Side-chain edits in a minibinder for an HxlR family regulator

The site on this target, an HxlR family transcriptional regulator from Pseudomonadota, poses a mixed chemical problem. A proline-rich loop and its neighboring strands offer nonpolar surface and backbone groups, while charged and polar side chains lie close by. A binder has to cover the former without leaving the latter short of water or hydrogen-bonding partners.

Target sequence: MDTITPRSRHKRLDCSPGCAVEATLGFINGKWKGVVLFHLFEGVLRFNEIRRRLPNVTQRMLTNQLRELEADGLISRKIYPEVPPKVEYSLTARGRSLEPVIMALKAWGDANVDLAPGRVAPAEAEA

Starting binder, 63 residues: SSKKKKIIMLLRMLAKQYQKVKKRKAERKEEEGDDDDDDADDDDYLFEIQIVMQELLKKLINQ

All structures were computed, and each reported change in binding reflects how a predictive model rated the variant's interface, with nothing measured. Every variant was built on and compared with the best design so far, called the reference. Edits always refer to the binder, whose first helix initially met the target's Pro81–Pro85 loop while its second reached across the loop, strands and helices.

With E55Y, predicted affinity rose sharply. Glu55, in the second helix, had formed a salt bridge with target Arg77 and touched Ile79. Tyrosine gave up the bridge and lay against Ile79 and Pro81, suggesting that covering this nonpolar patch was worth more than the charge pair. The edit was carried forward.

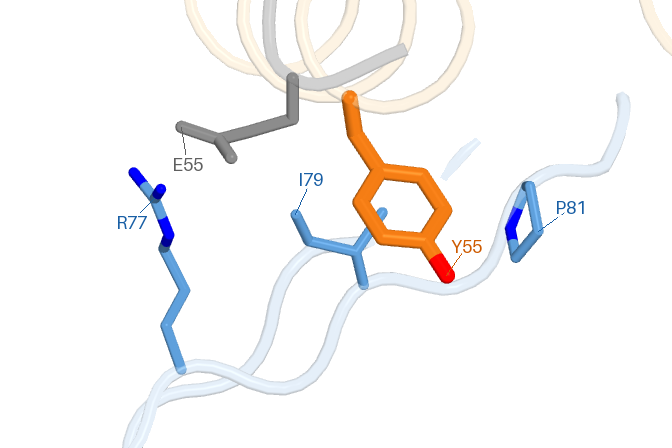
E55Y beside target Arg77, Ile79 and Pro81, with the old side chain gray, the new one orange and target residues blue. Each close-up shows one of several predicted models, with close polar atoms joined by dashes; only those that persist from model to model count as bonds in the text.

L14N, in the first helix, scored above the reference. Leucine had rested on target Val83 and Pro85; asparagine kept the Pro85 contact and hydrogen-bonded to the backbone of Pro81. Binder Leu10 and Gln17 gained loop contacts, while Ile49, Ile51 and Tyr55 lost some, including the tyrosine's contact with Pro81. The new bond may have helped seat the first helix, and this variant became the reference.

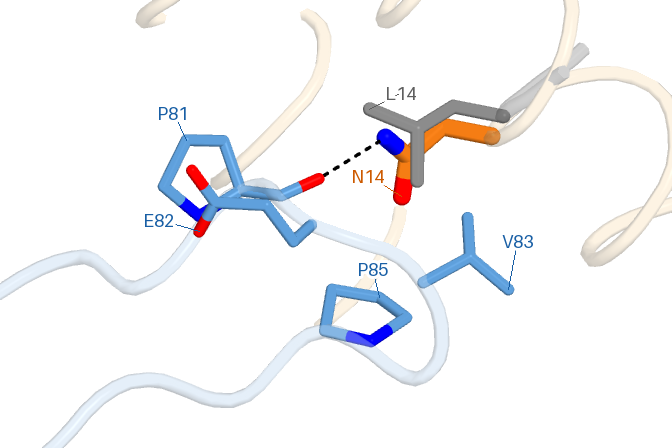
L14N with target Pro81, Glu82, Val83 and Pro85.

L10R ranked worse. Arginine preserved leucine's contacts with target Pro81 and Glu82 and added a salt bridge to Glu82, but binder Met13 lost touch with Val83. An exposed charge pair perhaps could not make up for the fit of a compact nonpolar side chain.

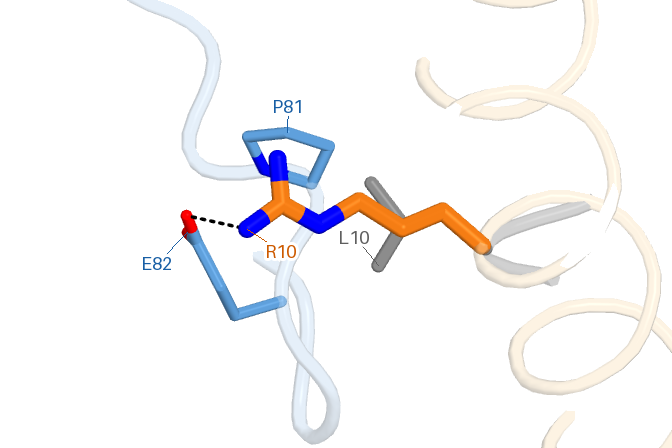
L10R with target Pro81 and Glu82.

For N14H+E48D, predicted affinity fell steeply. Histidine hydrogen-bonded to the backbone of target Pro81 and Glu82, but binder Leu10 and Gln17 lost their loop contacts. In the second helix, the shorter Asp48 kept glutamate's salt bridge to target Arg46 yet lost its hydrogen bond to the Val87 backbone. Either disturbance could have been responsible.

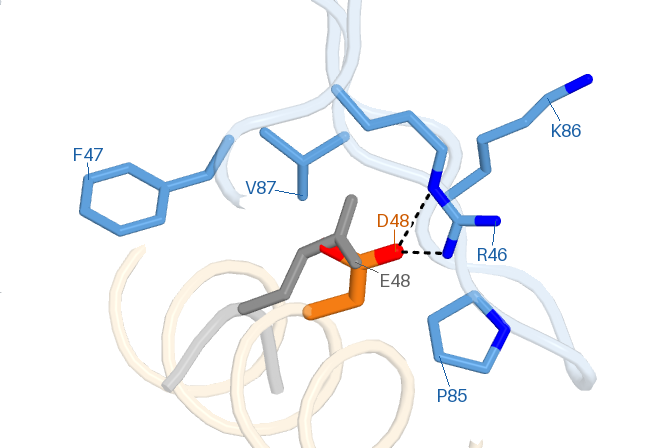
E48D with target Arg46, Phe47, Pro85, Lys86 and Val87.

K6R left predicted affinity essentially unchanged. Lys6, early in the first helix, had only grazed target Glu82, and arginine made no lasting contact, as might be expected at the rim of an interface.

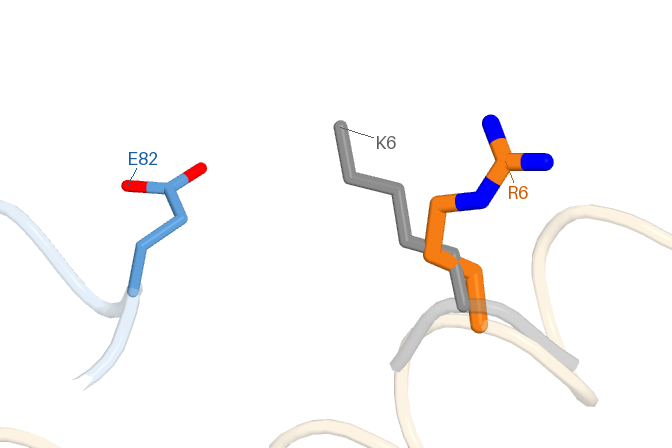
K6R near target Glu82.

E48P+V52L scored far below the reference, and the complex could not be modelled reliably. Glu48 had linked target Arg46 and the Val87 backbone, while Val52 had nestled among Ile79, Pro81 and Pro85. Proline removes those polar links and tends to disrupt helices, and leucine may have crowded the valine's space. Their effects were not separated.

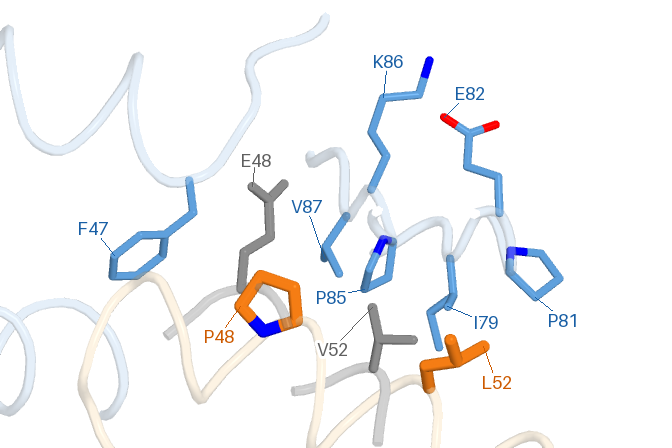
E48P+V52L with target Phe47, Ile79, Pro81, Glu82, Pro85, Lys86 and Val87.

The predicted effect of M13W+D41E was strongly negative. Tryptophan extended methionine's contact with target Val83 to Pro85, while binder Gln17 lost its contact with Val83. Glu41, in the second helix, lacked the salt bridge that aspartate had made with target Arg52. The bulky ring may have displaced Gln17, though this pair alone could not assign the cause.

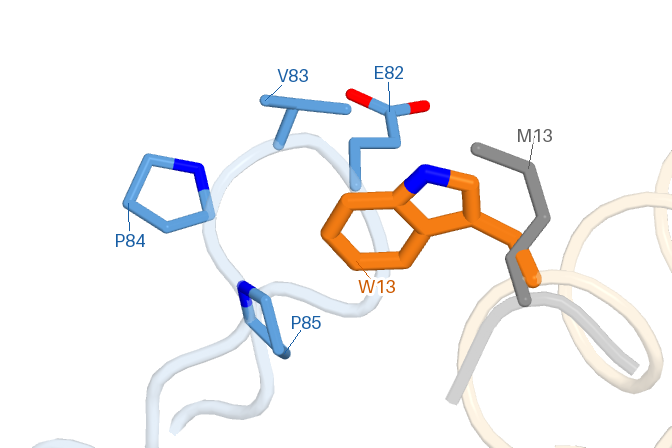
M13W with target Glu82, Val83, Pro84 and Pro85.

D43Q+Y55F ranked about level with the reference, which was retained. Binder residue 43 hydrogen-bonded to target Gln59 through its backbone, which glutamine could do equally well. Phenylalanine touched target Ile79 as tyrosine had, suggesting that the ring mattered more than the hydroxyl.

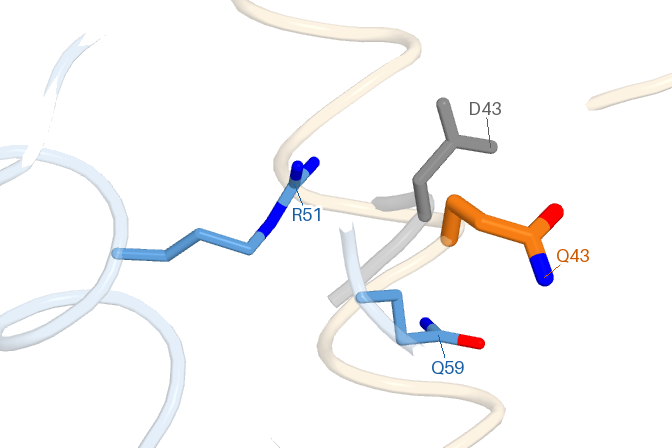
D43Q with target Arg51 and Gln59.

Predicted affinity was higher with D41E+F47L. Glu41 traded the salt bridge to target Arg52 for a faint contact with Asn48. Binder Leu47 still met target Phe47 and Gln59 but no longer reached Thr63, and binder Asp44 lost some packing against Arg51. These losses did not explain the gain, although the smaller leucine may have fitted more easily. Both edits entered the reference.

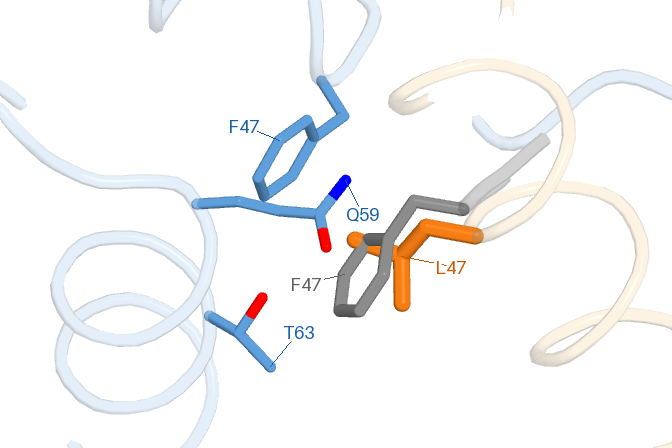
F47L with target Phe47, Gln59 and Thr63.

D44I ranked far worse. Aspartate had formed a salt bridge with target Arg51 and a hydrogen bond with Gln59. Isoleucine touched target Phe47, Asn48 and Arg51 but could make neither bond, and the link from the binder's Asp43 backbone to Gln59 also disappeared. A new bridge between binder Glu41 and target Arg52 did not compensate, so this polar cluster appeared to need a polar partner.

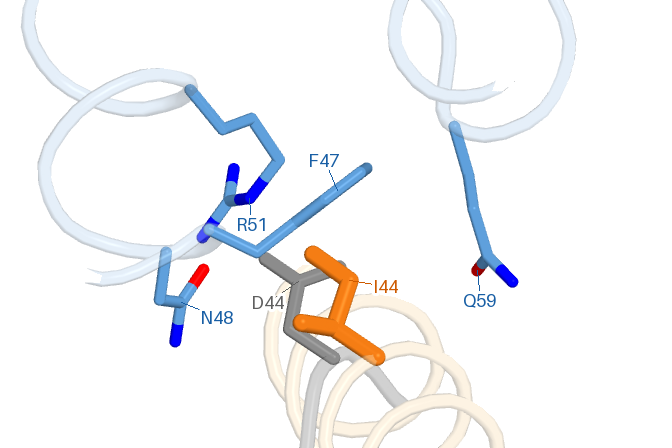
D44I with target Phe47, Asn48, Arg51 and Gln59.

With I49T+I51H, predicted affinity dropped far, and no dependable binding arrangement emerged. Both isoleucines sat in the second helix, Ile49 brushing target Pro85 and Ile51 resting against Arg77 and Val87. More polar replacements may have weakened packing against the target or within the binder.

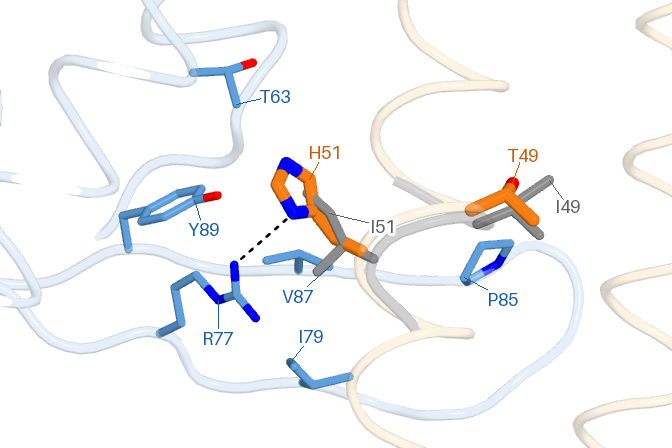
I49T+I51H with target Thr63, Arg77, Ile79, Pro85, Val87 and Tyr89.

M13Q had a neutral predicted effect and was not adopted. Methionine's contact with target Val83 became marginal with glutamine, implying that it had contributed little.

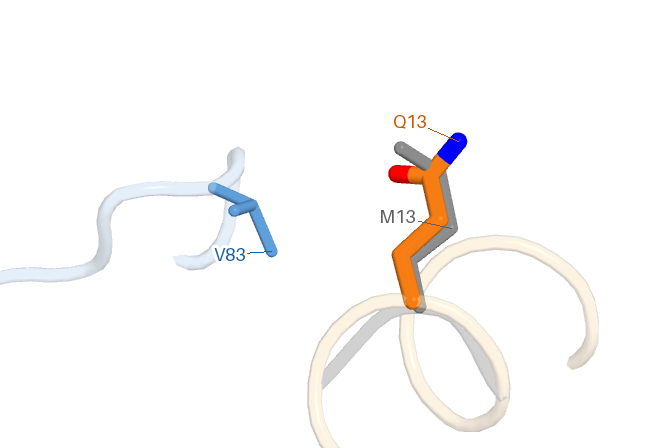
M13Q beside target Val83.

For L47R+L56A, predicted affinity was much lower, and the binder's placement was uncertain. Leu47 had contacted target Phe47 and Gln59, and Leu56, farther along the second helix, had covered Pro81. Arginine introduced charge beside an aromatic ring, while alanine removed most of a nonpolar side chain. Either could have been costly.

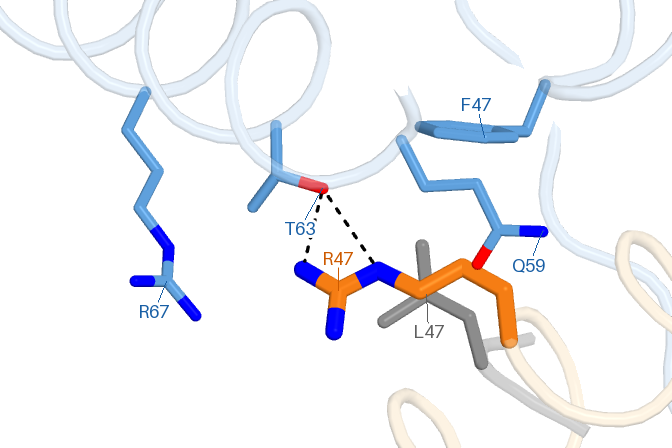
L47R with target Phe47, Gln59, Thr63 and Arg67.

A40M scored on a par with the reference and was set aside. Methionine lay against target Arg51, which the second helix's Ala40 had scarcely reached, but this extra peripheral contact apparently added little.

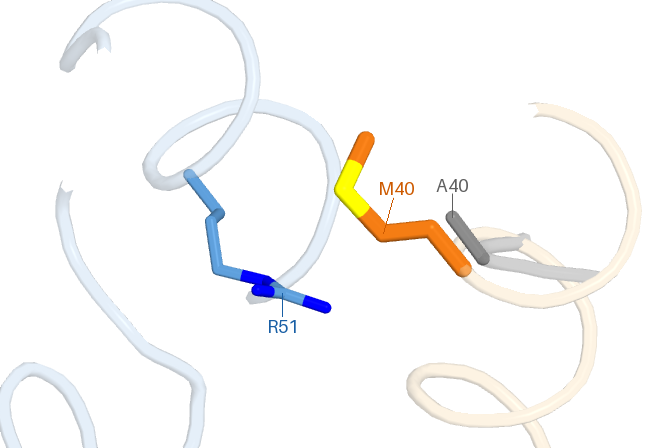
A40M beside target Arg51.

K6R, tried on the updated reference, made no appreciable difference to predicted affinity. This time arginine turned lysine's glancing contact with target Glu82 into a salt bridge, probably too exposed to water to matter.

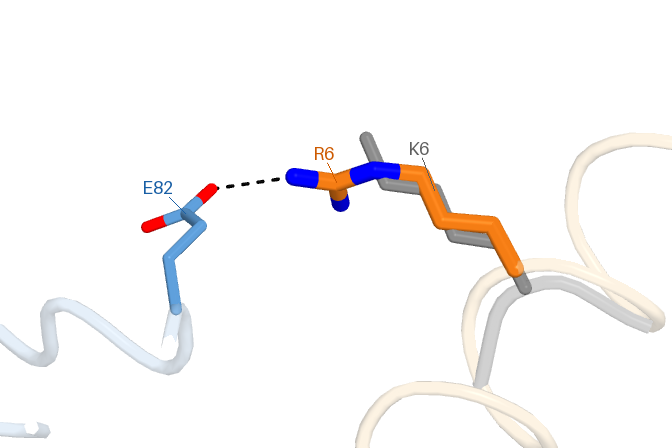
K6R with target Glu82.

Y45A+L56E scored far below the reference and yielded no trustworthy model of the complex. Binder Tyr45 and Leu56 had covered target Pro85 and Pro81, respectively. Alanine removed an aromatic ring, and glutamate put a charge where leucine had met nonpolar surface. Both variants that replaced Leu56 fared poorly, but each carried a second edit.

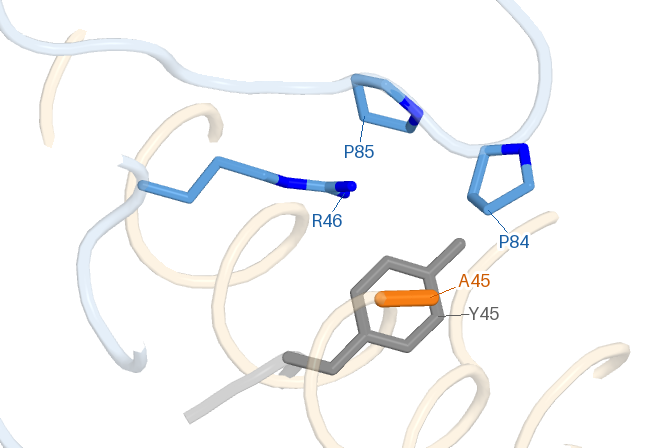
Y45A with target Arg46, Pro84 and Pro85.

The predicted effect of L10Y was negative. Tyrosine touched the same target residues as leucine, Pro81 and Glu82, so the contacts offered no explanation. Taken with L10R, the result suggested a preference for the smaller aliphatic side chain.

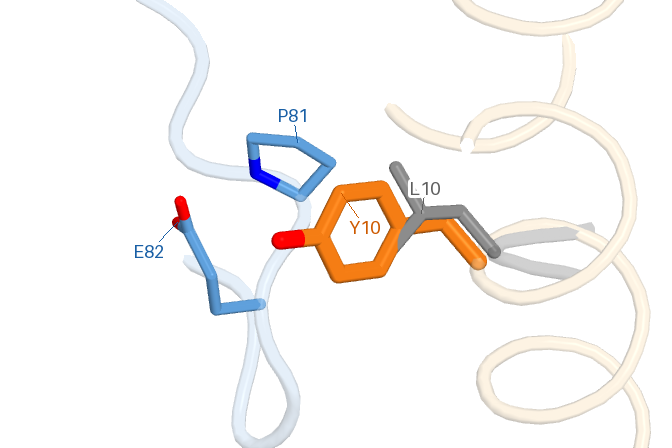
L10Y with target Pro81 and Glu82.

M13Q+E41D ranked about the same as the reference, which stayed in place. Gln13 again made only slight contact with target Val83, while Asp41 regained the salt bridge to Arg52 and hydrogen-bonded to Asn48. Since M13Q alone had been neutral, the choice of acid at position 41 seemed unimportant. This pointed indirectly to F47L in the earlier gain and M13W in the earlier loss.

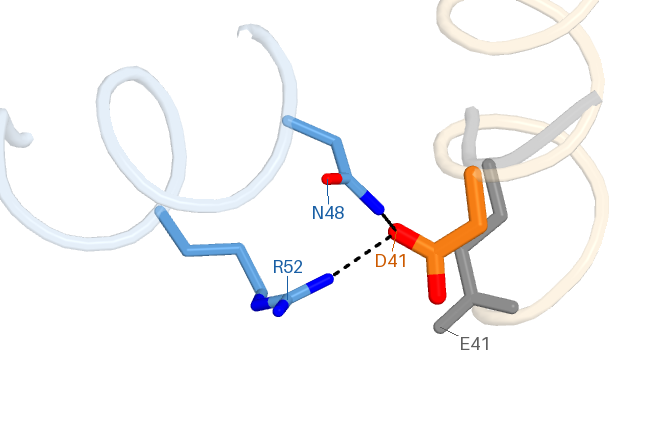
E41D with target Asn48 and Arg52.

Q17I lowered predicted affinity greatly, leaving the bound orientation unresolved. Gln17, in the first helix, had rested against target Val83. That contact did not explain why a nonpolar replacement fared so badly, though isoleucine's branching near the backbone may have fitted the loop poorly.

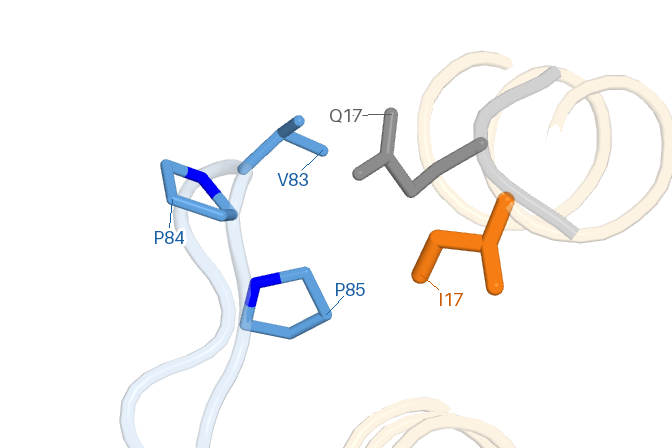
Q17I laid onto the earlier design's pose, with target Val83, Pro84 and Pro85.

The best design overall carried L14N+D41E+F47L+E55Y. It ranked far better than the start, and its interface was predicted with confidence.

Final binder: SSKKKKIIMLLRMNAKQYQKVKKRKAERKEEEGDDDDDDAEDDDYLLEIQIVMQYLLKKLINQ

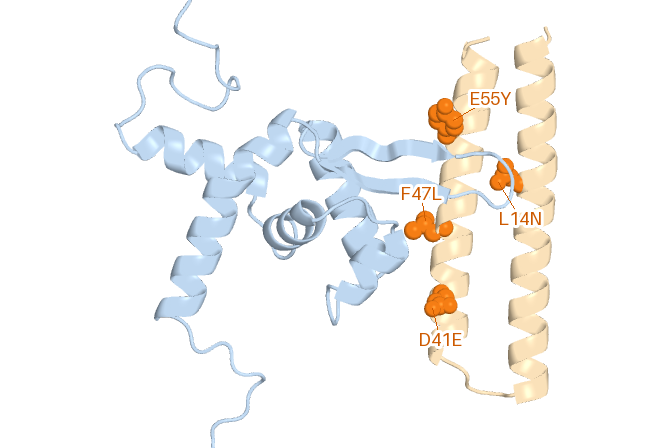
The final complex, with the target pale blue, the binder pale orange and side chains that differ from the start shown as orange spheres.

Overall, the predictions favored nonpolar cover for the target's loop and strands, combined with well-placed polar bonds. The clearest single-edit evidence supported an aromatic ring at binder position 55 against target Ile79, asparagine at 14 for the Pro81 backbone, aspartate at 44 for Arg51 and Gln59, and leucine at 10 and glutamine at 17 along the loop. Paired edits gave less certain support for binder Leu47 against target Phe47, Glu48 reaching both Arg46 and the Val87 backbone, and nonpolar packing by binder Tyr45, Ile51, Val52 and Leu56.

The predictions argued against larger residues at binder position 10, isoleucine at 17 or 44 and, more tentatively, tryptophan at 13 or proline, charge or truncation among the second helix's packing residues. Added contacts at peripheral positions 6, 40 and 41 brought no evident predicted benefit.